The target was a putative beta-lactamase-inhibitor-like, PepSY-like domain-containing protein from unclassified Bacteroidota, possibly just one domain of it: MKKMILAVLILSVTTASAQKISANKVPAVVSKAVDQKFPDAQALKWERENDNFEANFKDGLKNRSVLVAPSGKIMEVETAIGTASLPAKVREYVSANYKNAKIKEAAEIVQASGEMNYEAEVNGMDLLFSSKGTFIKAVKD

The starting binder was a 113-residue nanobody: DVQLQASGGGSVQAGGSLRLSCVASQNISDIAVVGWYRQVPGSQRERVALIAPSFSMYAGSVEGRFTISRDNAKNSIYLQMNNLKPEDSAVYYCRAGEDPDYWGQGTQVTVSS

All structures and binding effects described here were computed, and none was tested by experiment. Residues are numbered sequentially along each chain, not by an antibody scheme.

The site centered on the target's strands, where Val77, Val110, Met116 and Tyr118 offered nonpolar surface beside the charged Lys62, Arg64 and Glu108. Around them lay Lys37 on a helix and Phe38, Ala112, Ser113, Ser131 and Lys132 in loops. The starting nanobody made most of its contacts through CDR2 residues 52 to 57. Its CDR1 leaned on target Met116, while framework Tyr37 and Arg47 and CDR3 Arg95 hydrogen-bonded to the target backbone at Ala112 or Ser113.

Round 1 introduced Ala52Ser/Pro53Asn/Glu98Asp, which was predicted to diminish binding. In CDR2, Ser52 traded packing on target Val110 for a hydrogen bond to Glu108, and Asn53 gave up most of the proline's contact with target Glu108 and Met116. In CDR3, Asp98 gained hydrogen bonds to target Lys2, Met116 and Ser131 but sat near the like-charged Glu115. Lost packing and repulsion may have outweighed the new bonds.

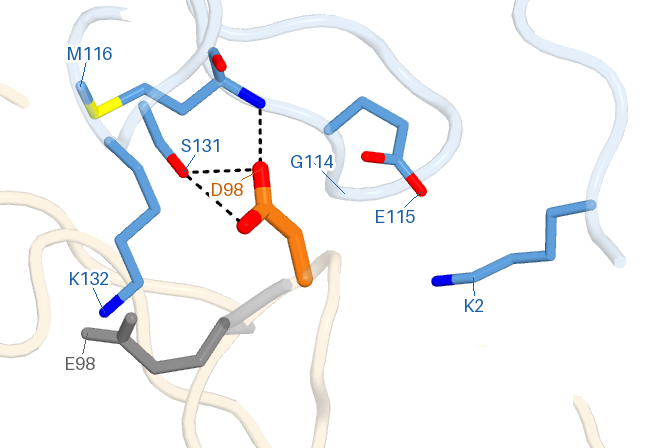
Glu98Asp is shown with the old side chain in gray, the new one in orange, and target residues including Lys2, Glu115 and Ser131 in blue. These views use one predicted model apiece and draw its polar contacts as dashes; a bond that most other predictions lack is treated as absent in the text.

In round 2, Ser56Phe/Glu98Tyr/Asp99Leu gave a much lower predicted affinity than the starting design. Ser56 had bonded to target Lys37 through its backbone, while the two CDR3 acids had made little contact. The variant could not be placed reliably on the target, so the contacts offered no explanation.

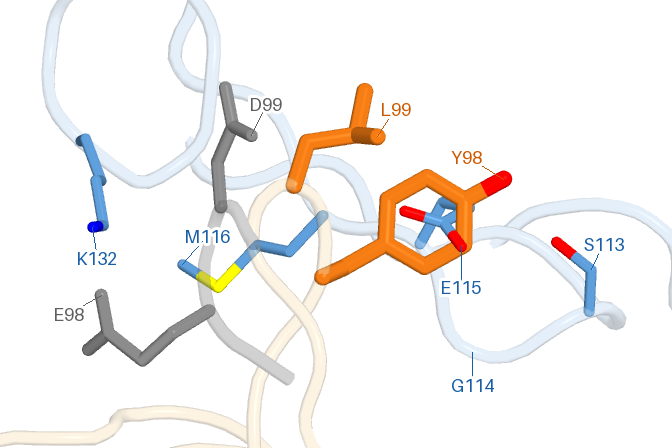
Glu98Tyr and Asp99Leu are overlaid on the earlier pose near target Glu115, Met116 and Lys132.

Round 3 tested Pro53Phe/Phe55Tyr, a pair predicted to boost binding. Phe53 kept the proline's contacts with target Glu108 and Met116 and reached Val110, Asn117 and Tyr118. Tyr55 stayed on target Val77 and Val110 while adding Lys37 and Phe38. The nanobody shifted, losing the bonds from its Tyr37 and Arg95 to target Ser113 and a salt bridge to Glu115. Broader burial of the two CDR2 rings probably more than repaid those losses, and this variant became the current lead.

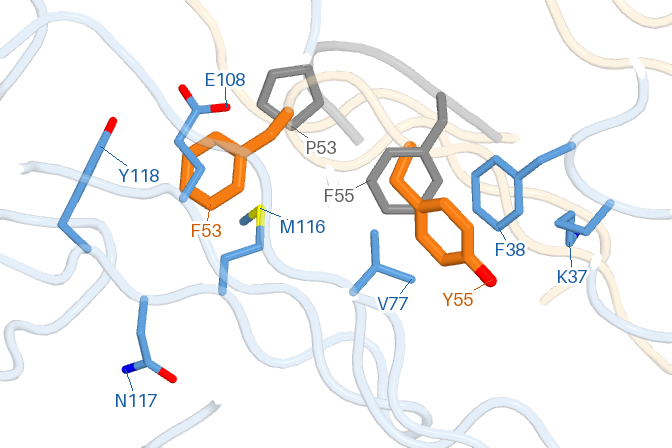
Pro53Phe and Phe55Tyr appear with target Lys37, Phe38, Val77, Met116 and Tyr118.

Phe53Leu/Tyr55Asp/Pro100Leu, in round 4, was predicted to destabilize the complex severely. It removed both CDR2 rings, along with a proline that only grazed target Lys132, and yielded no dependable binding geometry. Asp55 was a plausible cause, since burying a charge against target Phe38, Val77 and Val110 would be costly.

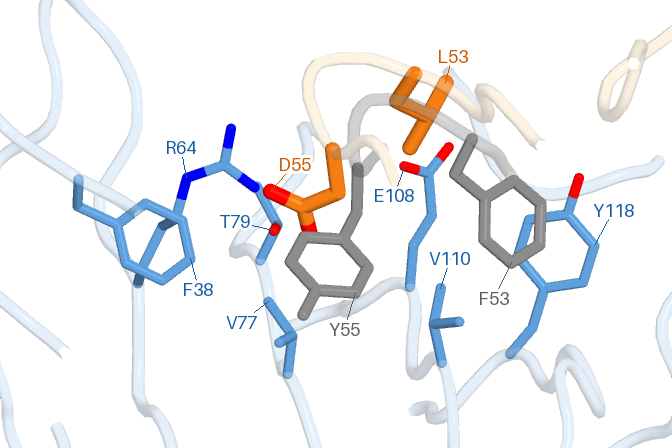
Tyr55Asp and Phe53Leu are superimposed on the earlier pose beside target Phe38, Val77, Val110 and Tyr118.

Round 5 brought Ala32Arg/Ser54Tyr/Asp99Glu, and predicted affinity fell sharply. Ala32 had lain at the edge of target Met116, Ser54 had touched target Lys62 and hydrogen-bonded to Arg64, and the Asp99 backbone had bonded to target Lys132. The new arrangement was uncertain, but the much larger side chains at 32 and 54 may have lacked room.

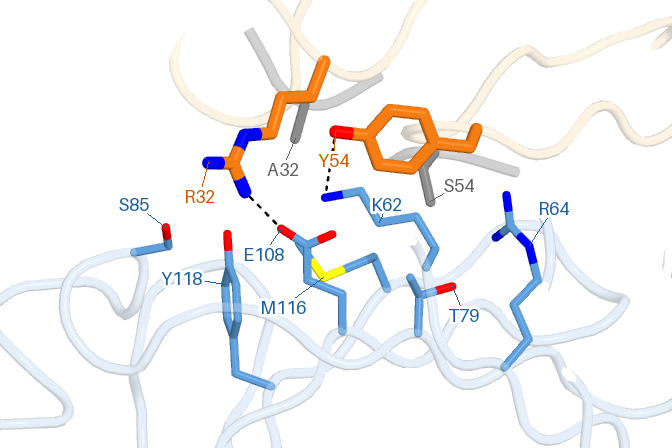
Ser54Tyr and Ala32Arg are drawn with target Lys62, Arg64, Glu108 and Met116.

In round 6, the CDR3 pair Asp99Pro/Pro100Val was predicted to be strongly deleterious. Position 99 lost its backbone hydrogen bond to target Lys132, and position 100 lost its faint contact with the same lysine. Proline restricts the backbone and has no amide hydrogen, so moving it by one position may have reshaped the loop.

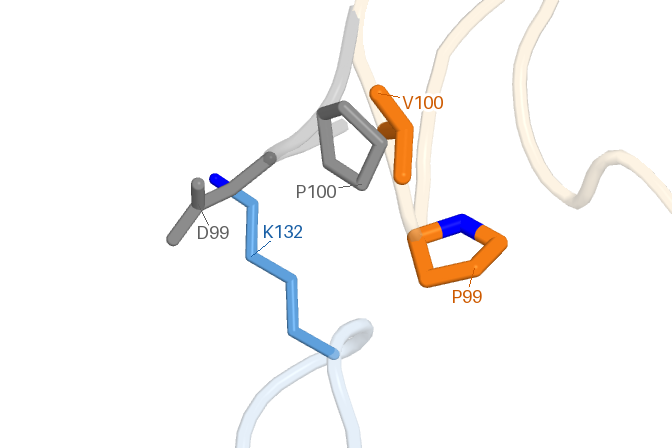
Asp99Pro and Pro100Val are shown near target Lys132, with the old binder laid onto the new pose.

Round 7 tried Phe53Tyr/Tyr55Trp, which was predicted to diminish binding greatly. The old rings had shared target Val110 and covered the surface on either side, whereas the variant had no trustworthy placement. Both replacements were aromatic, suggesting that an extra hydroxyl at 53, a wider ring at 55, or both fitted poorly.

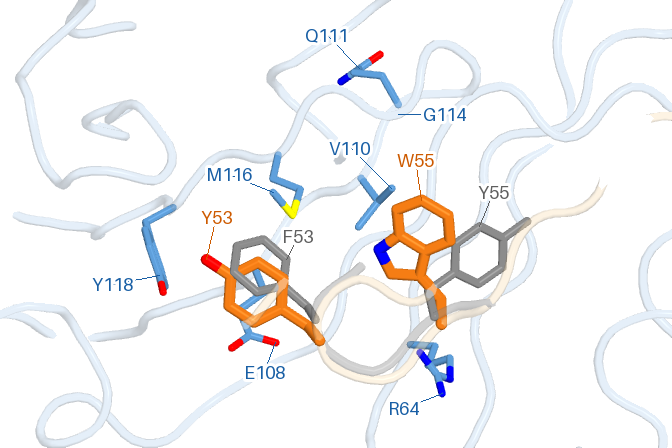
Phe53Tyr and Tyr55Trp are laid onto the earlier pose with target Arg64, Glu108, Val110 and Met116.

With Val33Gln/Ala52Ser/Phe53Leu in round 8, predicted affinity was higher. In CDR1, Gln33 replaced the valine's packing on target Met116 with a hydrogen bond to the Gly114 backbone. Ser52 left target Val110 and Met116 to bond with Glu108, and Leu53 exchanged the ring's broad footprint for contact with target Ile81 and a backbone bond to Glu108. Binder Ala32 also settled against target Met116, Tyr118 and Ser131. Together these gains apparently offset the lost packing, and all three substitutions entered the current lead.

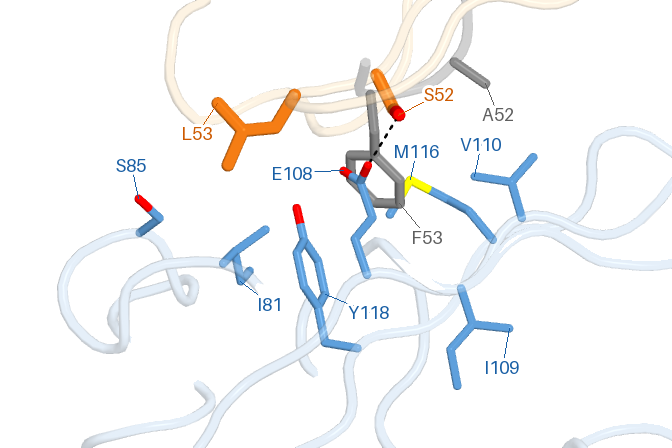
Phe53Leu and Ala52Ser appear among target Ile81, Glu108, Val110 and Met116.

Round 9 made Tyr55Phe/Glu98Tyr and was predicted to destabilize the complex markedly. Phe55 touched the same target residues as the tyrosine had, but Tyr98 lost the backbone hydrogen bond to target Lys132 and found no lasting partner. The contacts pointed toward position 98, although a cost from removing the hydroxyl at 55 could not be excluded.

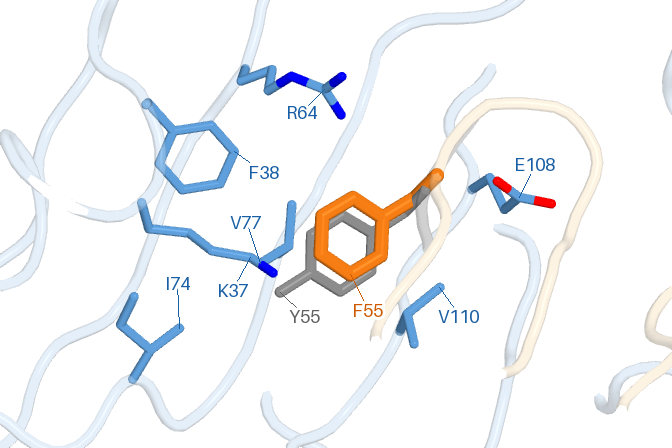
Tyr55Phe is shown against target Lys37, Phe38, Val77 and Val110.

Ser54Gly/Ser56Pro followed in round 10, with a far lower predicted affinity. In the current lead, Ser54 touched target Thr79 and hydrogen-bonded to Arg64 and Glu108, while the Ser56 backbone bonded to target Lys37. No clear pose emerged for the variant. Glycine loosens a backbone and proline constrains it, so either could have disturbed the shape of CDR2.

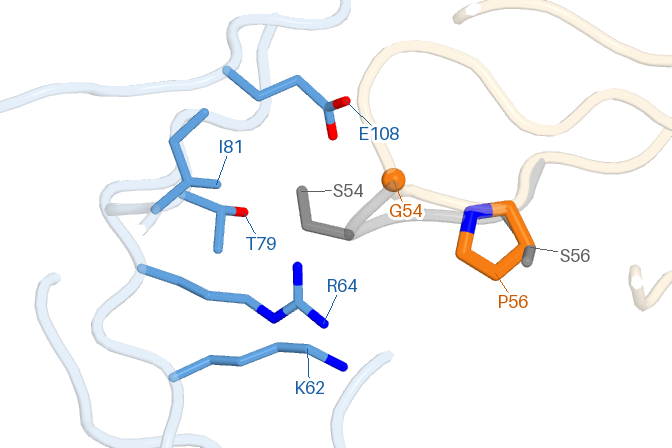
Ser54Gly and Ser56Pro are overlaid on the earlier pose near target Arg64, Thr79 and Glu108.

Round 11 combined Gln33Ala/Leu53Phe/Glu98Asp, a set predicted to be highly deleterious. Ala33 lost the bond to target Gly114, and Asp98 bonded to target Ser131 instead of Lys132, while binder Ala32 lost its contact with that serine. Phe53 kept the backbone bond to target Glu108 but left Ile81 without regaining its earlier packing. The ring thus seemed to offer little in return for the losses in CDR1.

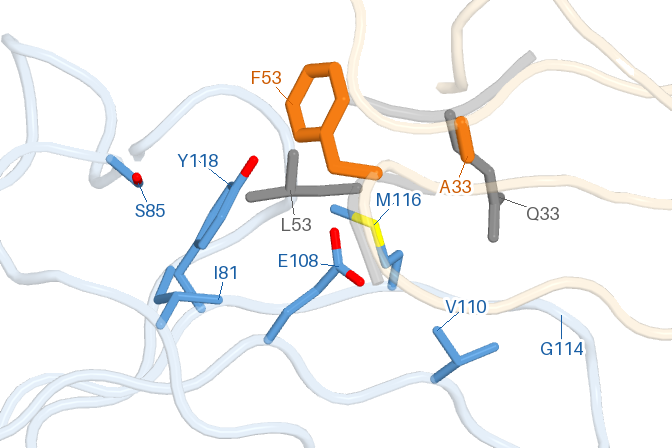
Leu53Phe and Gln33Ala are drawn with target Ile81, Glu108, Gly114 and Met116.

In round 12, Leu53Phe/Tyr55Asp/Glu98Thr was predicted to diminish binding steeply. The modeled complex was too uncertain to assign new contacts. As in round 4, aspartate replaced the ring covering target Phe38, Val77 and Val110, which strengthened the suspicion against a charge at 55 without isolating it.

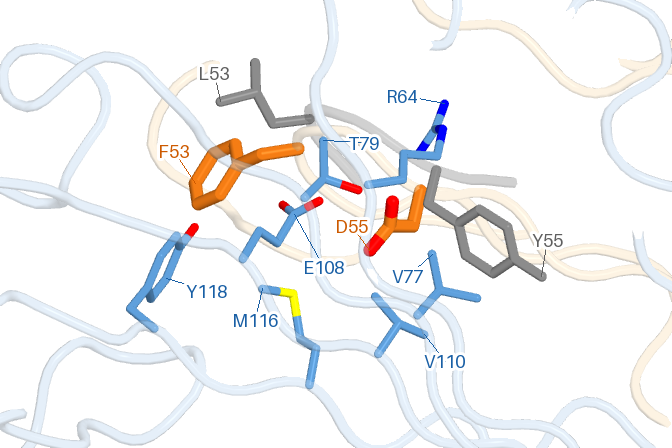
Tyr55Asp and Leu53Phe are superimposed on the earlier pose beside target Val77, Glu108, Val110 and Met116.

Round 13 tested Leu50Ile/Pro100Asn, and predicted affinity was lower. Ile50 in CDR2 rested on target Gly114 just as leucine had. Asn100 made no stable contact, and neighboring Asp99 still touched target Lys132 but lost its backbone bond to it. Pro100 may therefore have helped by holding CDR3 in shape.

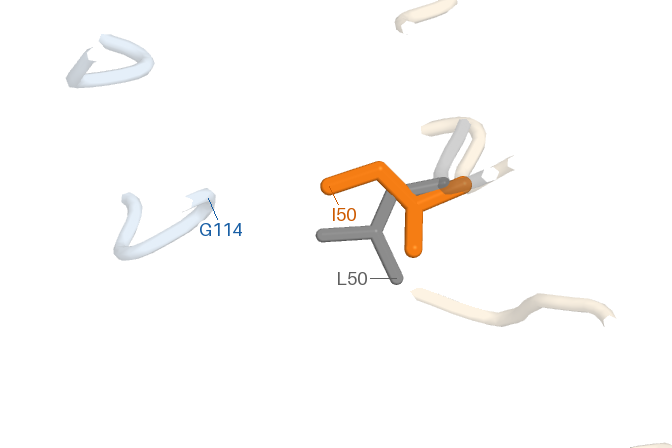
Leu50Ile is shown next to target Gly114.

Ala32Leu/Ser54Trp/Ser56Met, in round 14, was predicted to destabilize the complex greatly. Ala32 had fitted against target Met116, Tyr118 and Ser131, and the serines had supplied hydrogen bonds to target Arg64, Glu108 and Lys37. With all three enlarged, the nanobody found no convincing position, possibly because of crowding.

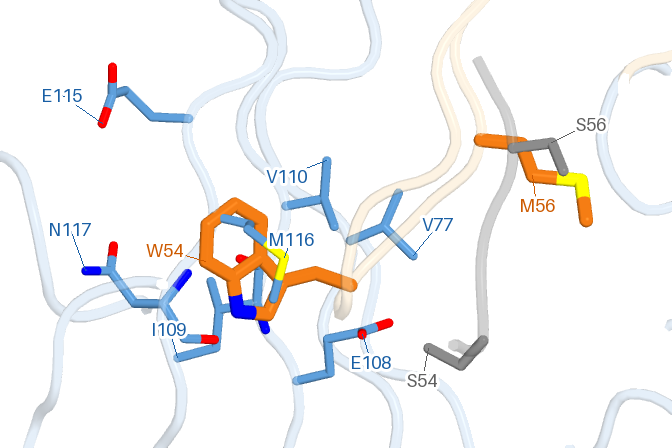
Ser54Trp and Ser56Met are laid onto the earlier pose with target Val77, Glu108, Val110 and Met116.

Round 15 introduced Ser52Ala/Leu53Phe, which was predicted to stabilize the complex. Ala52 gave up the bond to target Glu108 and returned to Val110 and Met116. Phe53 left target Ile81 and spread across Glu108, Ile109, Val110, Met116, Asn117 and Tyr118, while binder Ser54 regained its side-chain bond to target Arg64. Phe53 had not packed this way beside Ser52 in round 11, so its fit may have depended on alanine next door. The variant became the current lead, retaining Gln33 and Tyr55.

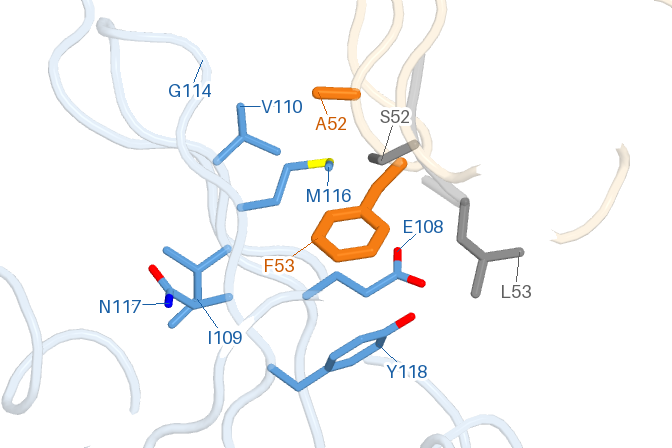
Leu53Phe and Ser52Ala appear with target Glu108, Ile109, Val110, Met116 and Tyr118.

In round 16, Ser54Trp/Met57Thr was predicted to be severely deleterious. Ser54 had nestled against target Lys62 and Arg64, and Met57 had covered target Ala112. No reliable pose remained, as with every earlier variant carrying a large ring at 54, which suggested little spare space there.

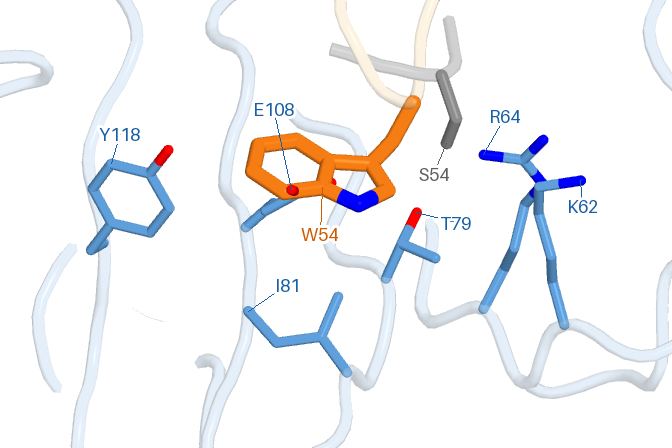
Ser54Trp is overlaid on the earlier pose near target Lys62, Arg64, Thr79 and Glu108.

Round 17 tried Ser56Asp/Pro100Thr, a pair predicted to diminish binding. Asp56 preserved the backbone bond to target Lys37 but formed no salt bridge, and Thr100 lost the proline's light touch on target Lys132. Binder Arg47 even gained a bond to the target's Ala112 backbone, so the contacts did not readily explain the decline.

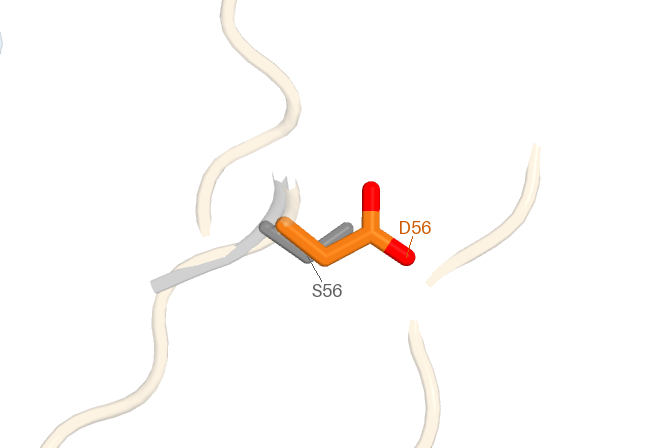
Ser56Asp is shown with no target residue close enough to be drawn.

For Tyr55Gln/Tyr58Thr in round 18, predicted affinity was much lower. Gln55 still reached target Val77 and Val110 but no longer Lys37 or Phe38. That lysine also lost its marginal contact with binder position 58 and its salt bridge with framework Glu63. Releasing this edge of the site was the likely cost.

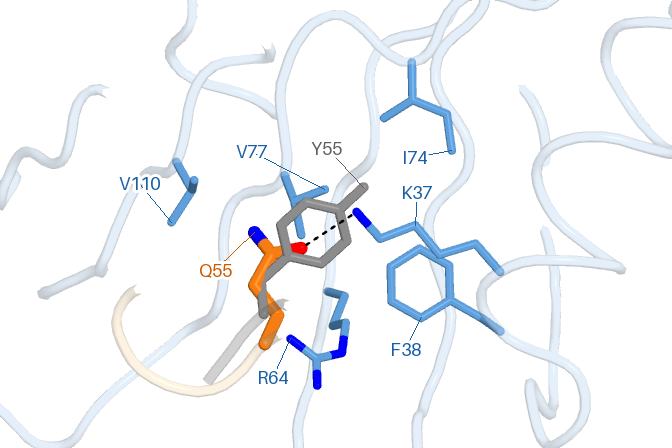
Tyr55Gln is drawn with target Lys37, Phe38, Val77 and Val110.

The best design overall was the one from round 15: DVQLQASGGGSVQAGGSLRLSCVASQNISDIAQVGWYRQVPGSQRERVALIAFSYSMYAGSVEGRFTISRDNAKNSIYLQMNNLKPEDSAVYYCRAGEDPDYWGQGTQVTVSS

It carried Val33Gln/Pro53Phe/Phe55Tyr, and its predicted affinity was far higher than that of the starting nanobody. It differed from the round 3 design only by Val33Gln, so that substitution was itself predicted to be beneficial in this setting. In the finished model, Gln33 both bonded to the target's Gly114 backbone and lay against Met116.

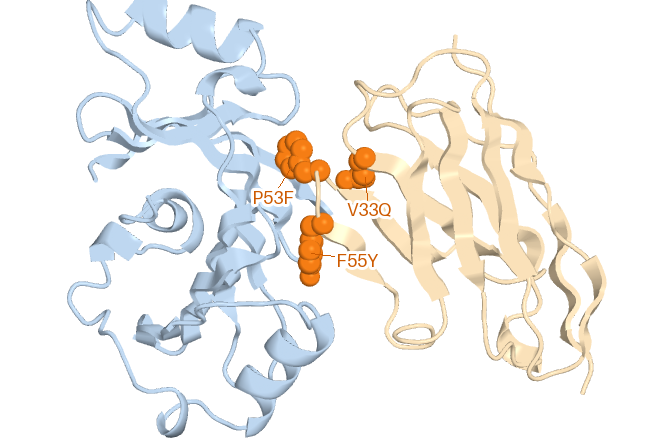
The final complex is shown with the target in pale blue, the binder in pale orange, and the side chains changed by Val33Gln/Pro53Phe/Phe55Tyr as orange spheres.

Against this target, the predictions favored an interface carried by two CDR2 rings: phenylalanine at 53, over the target strands bearing Val110, Met116 and Tyr118, and tyrosine at 55, spanning target Lys37, Phe38, Val77 and Val110. They favored small residues around those rings, with alanine at 52 for close packing, serine at 54 to hydrogen-bond with target Arg64, and serine at 56, whose backbone met target Lys37. In CDR1, they preferred alanine at 32 and a glutamine at 33 long enough to reach the target backbone. In CDR3, they supported keeping Glu98, Asp99 and Pro100.

The changes to avoid were less certain, since each came with other substitutions. The predictions disfavored variants with bulk at 32, 54 or 56, with aspartate or glutamine at 55, with both rings enlarged, or with glycine and proline changes likely to reshape the backbone at 54 to 56 or 99 to 100.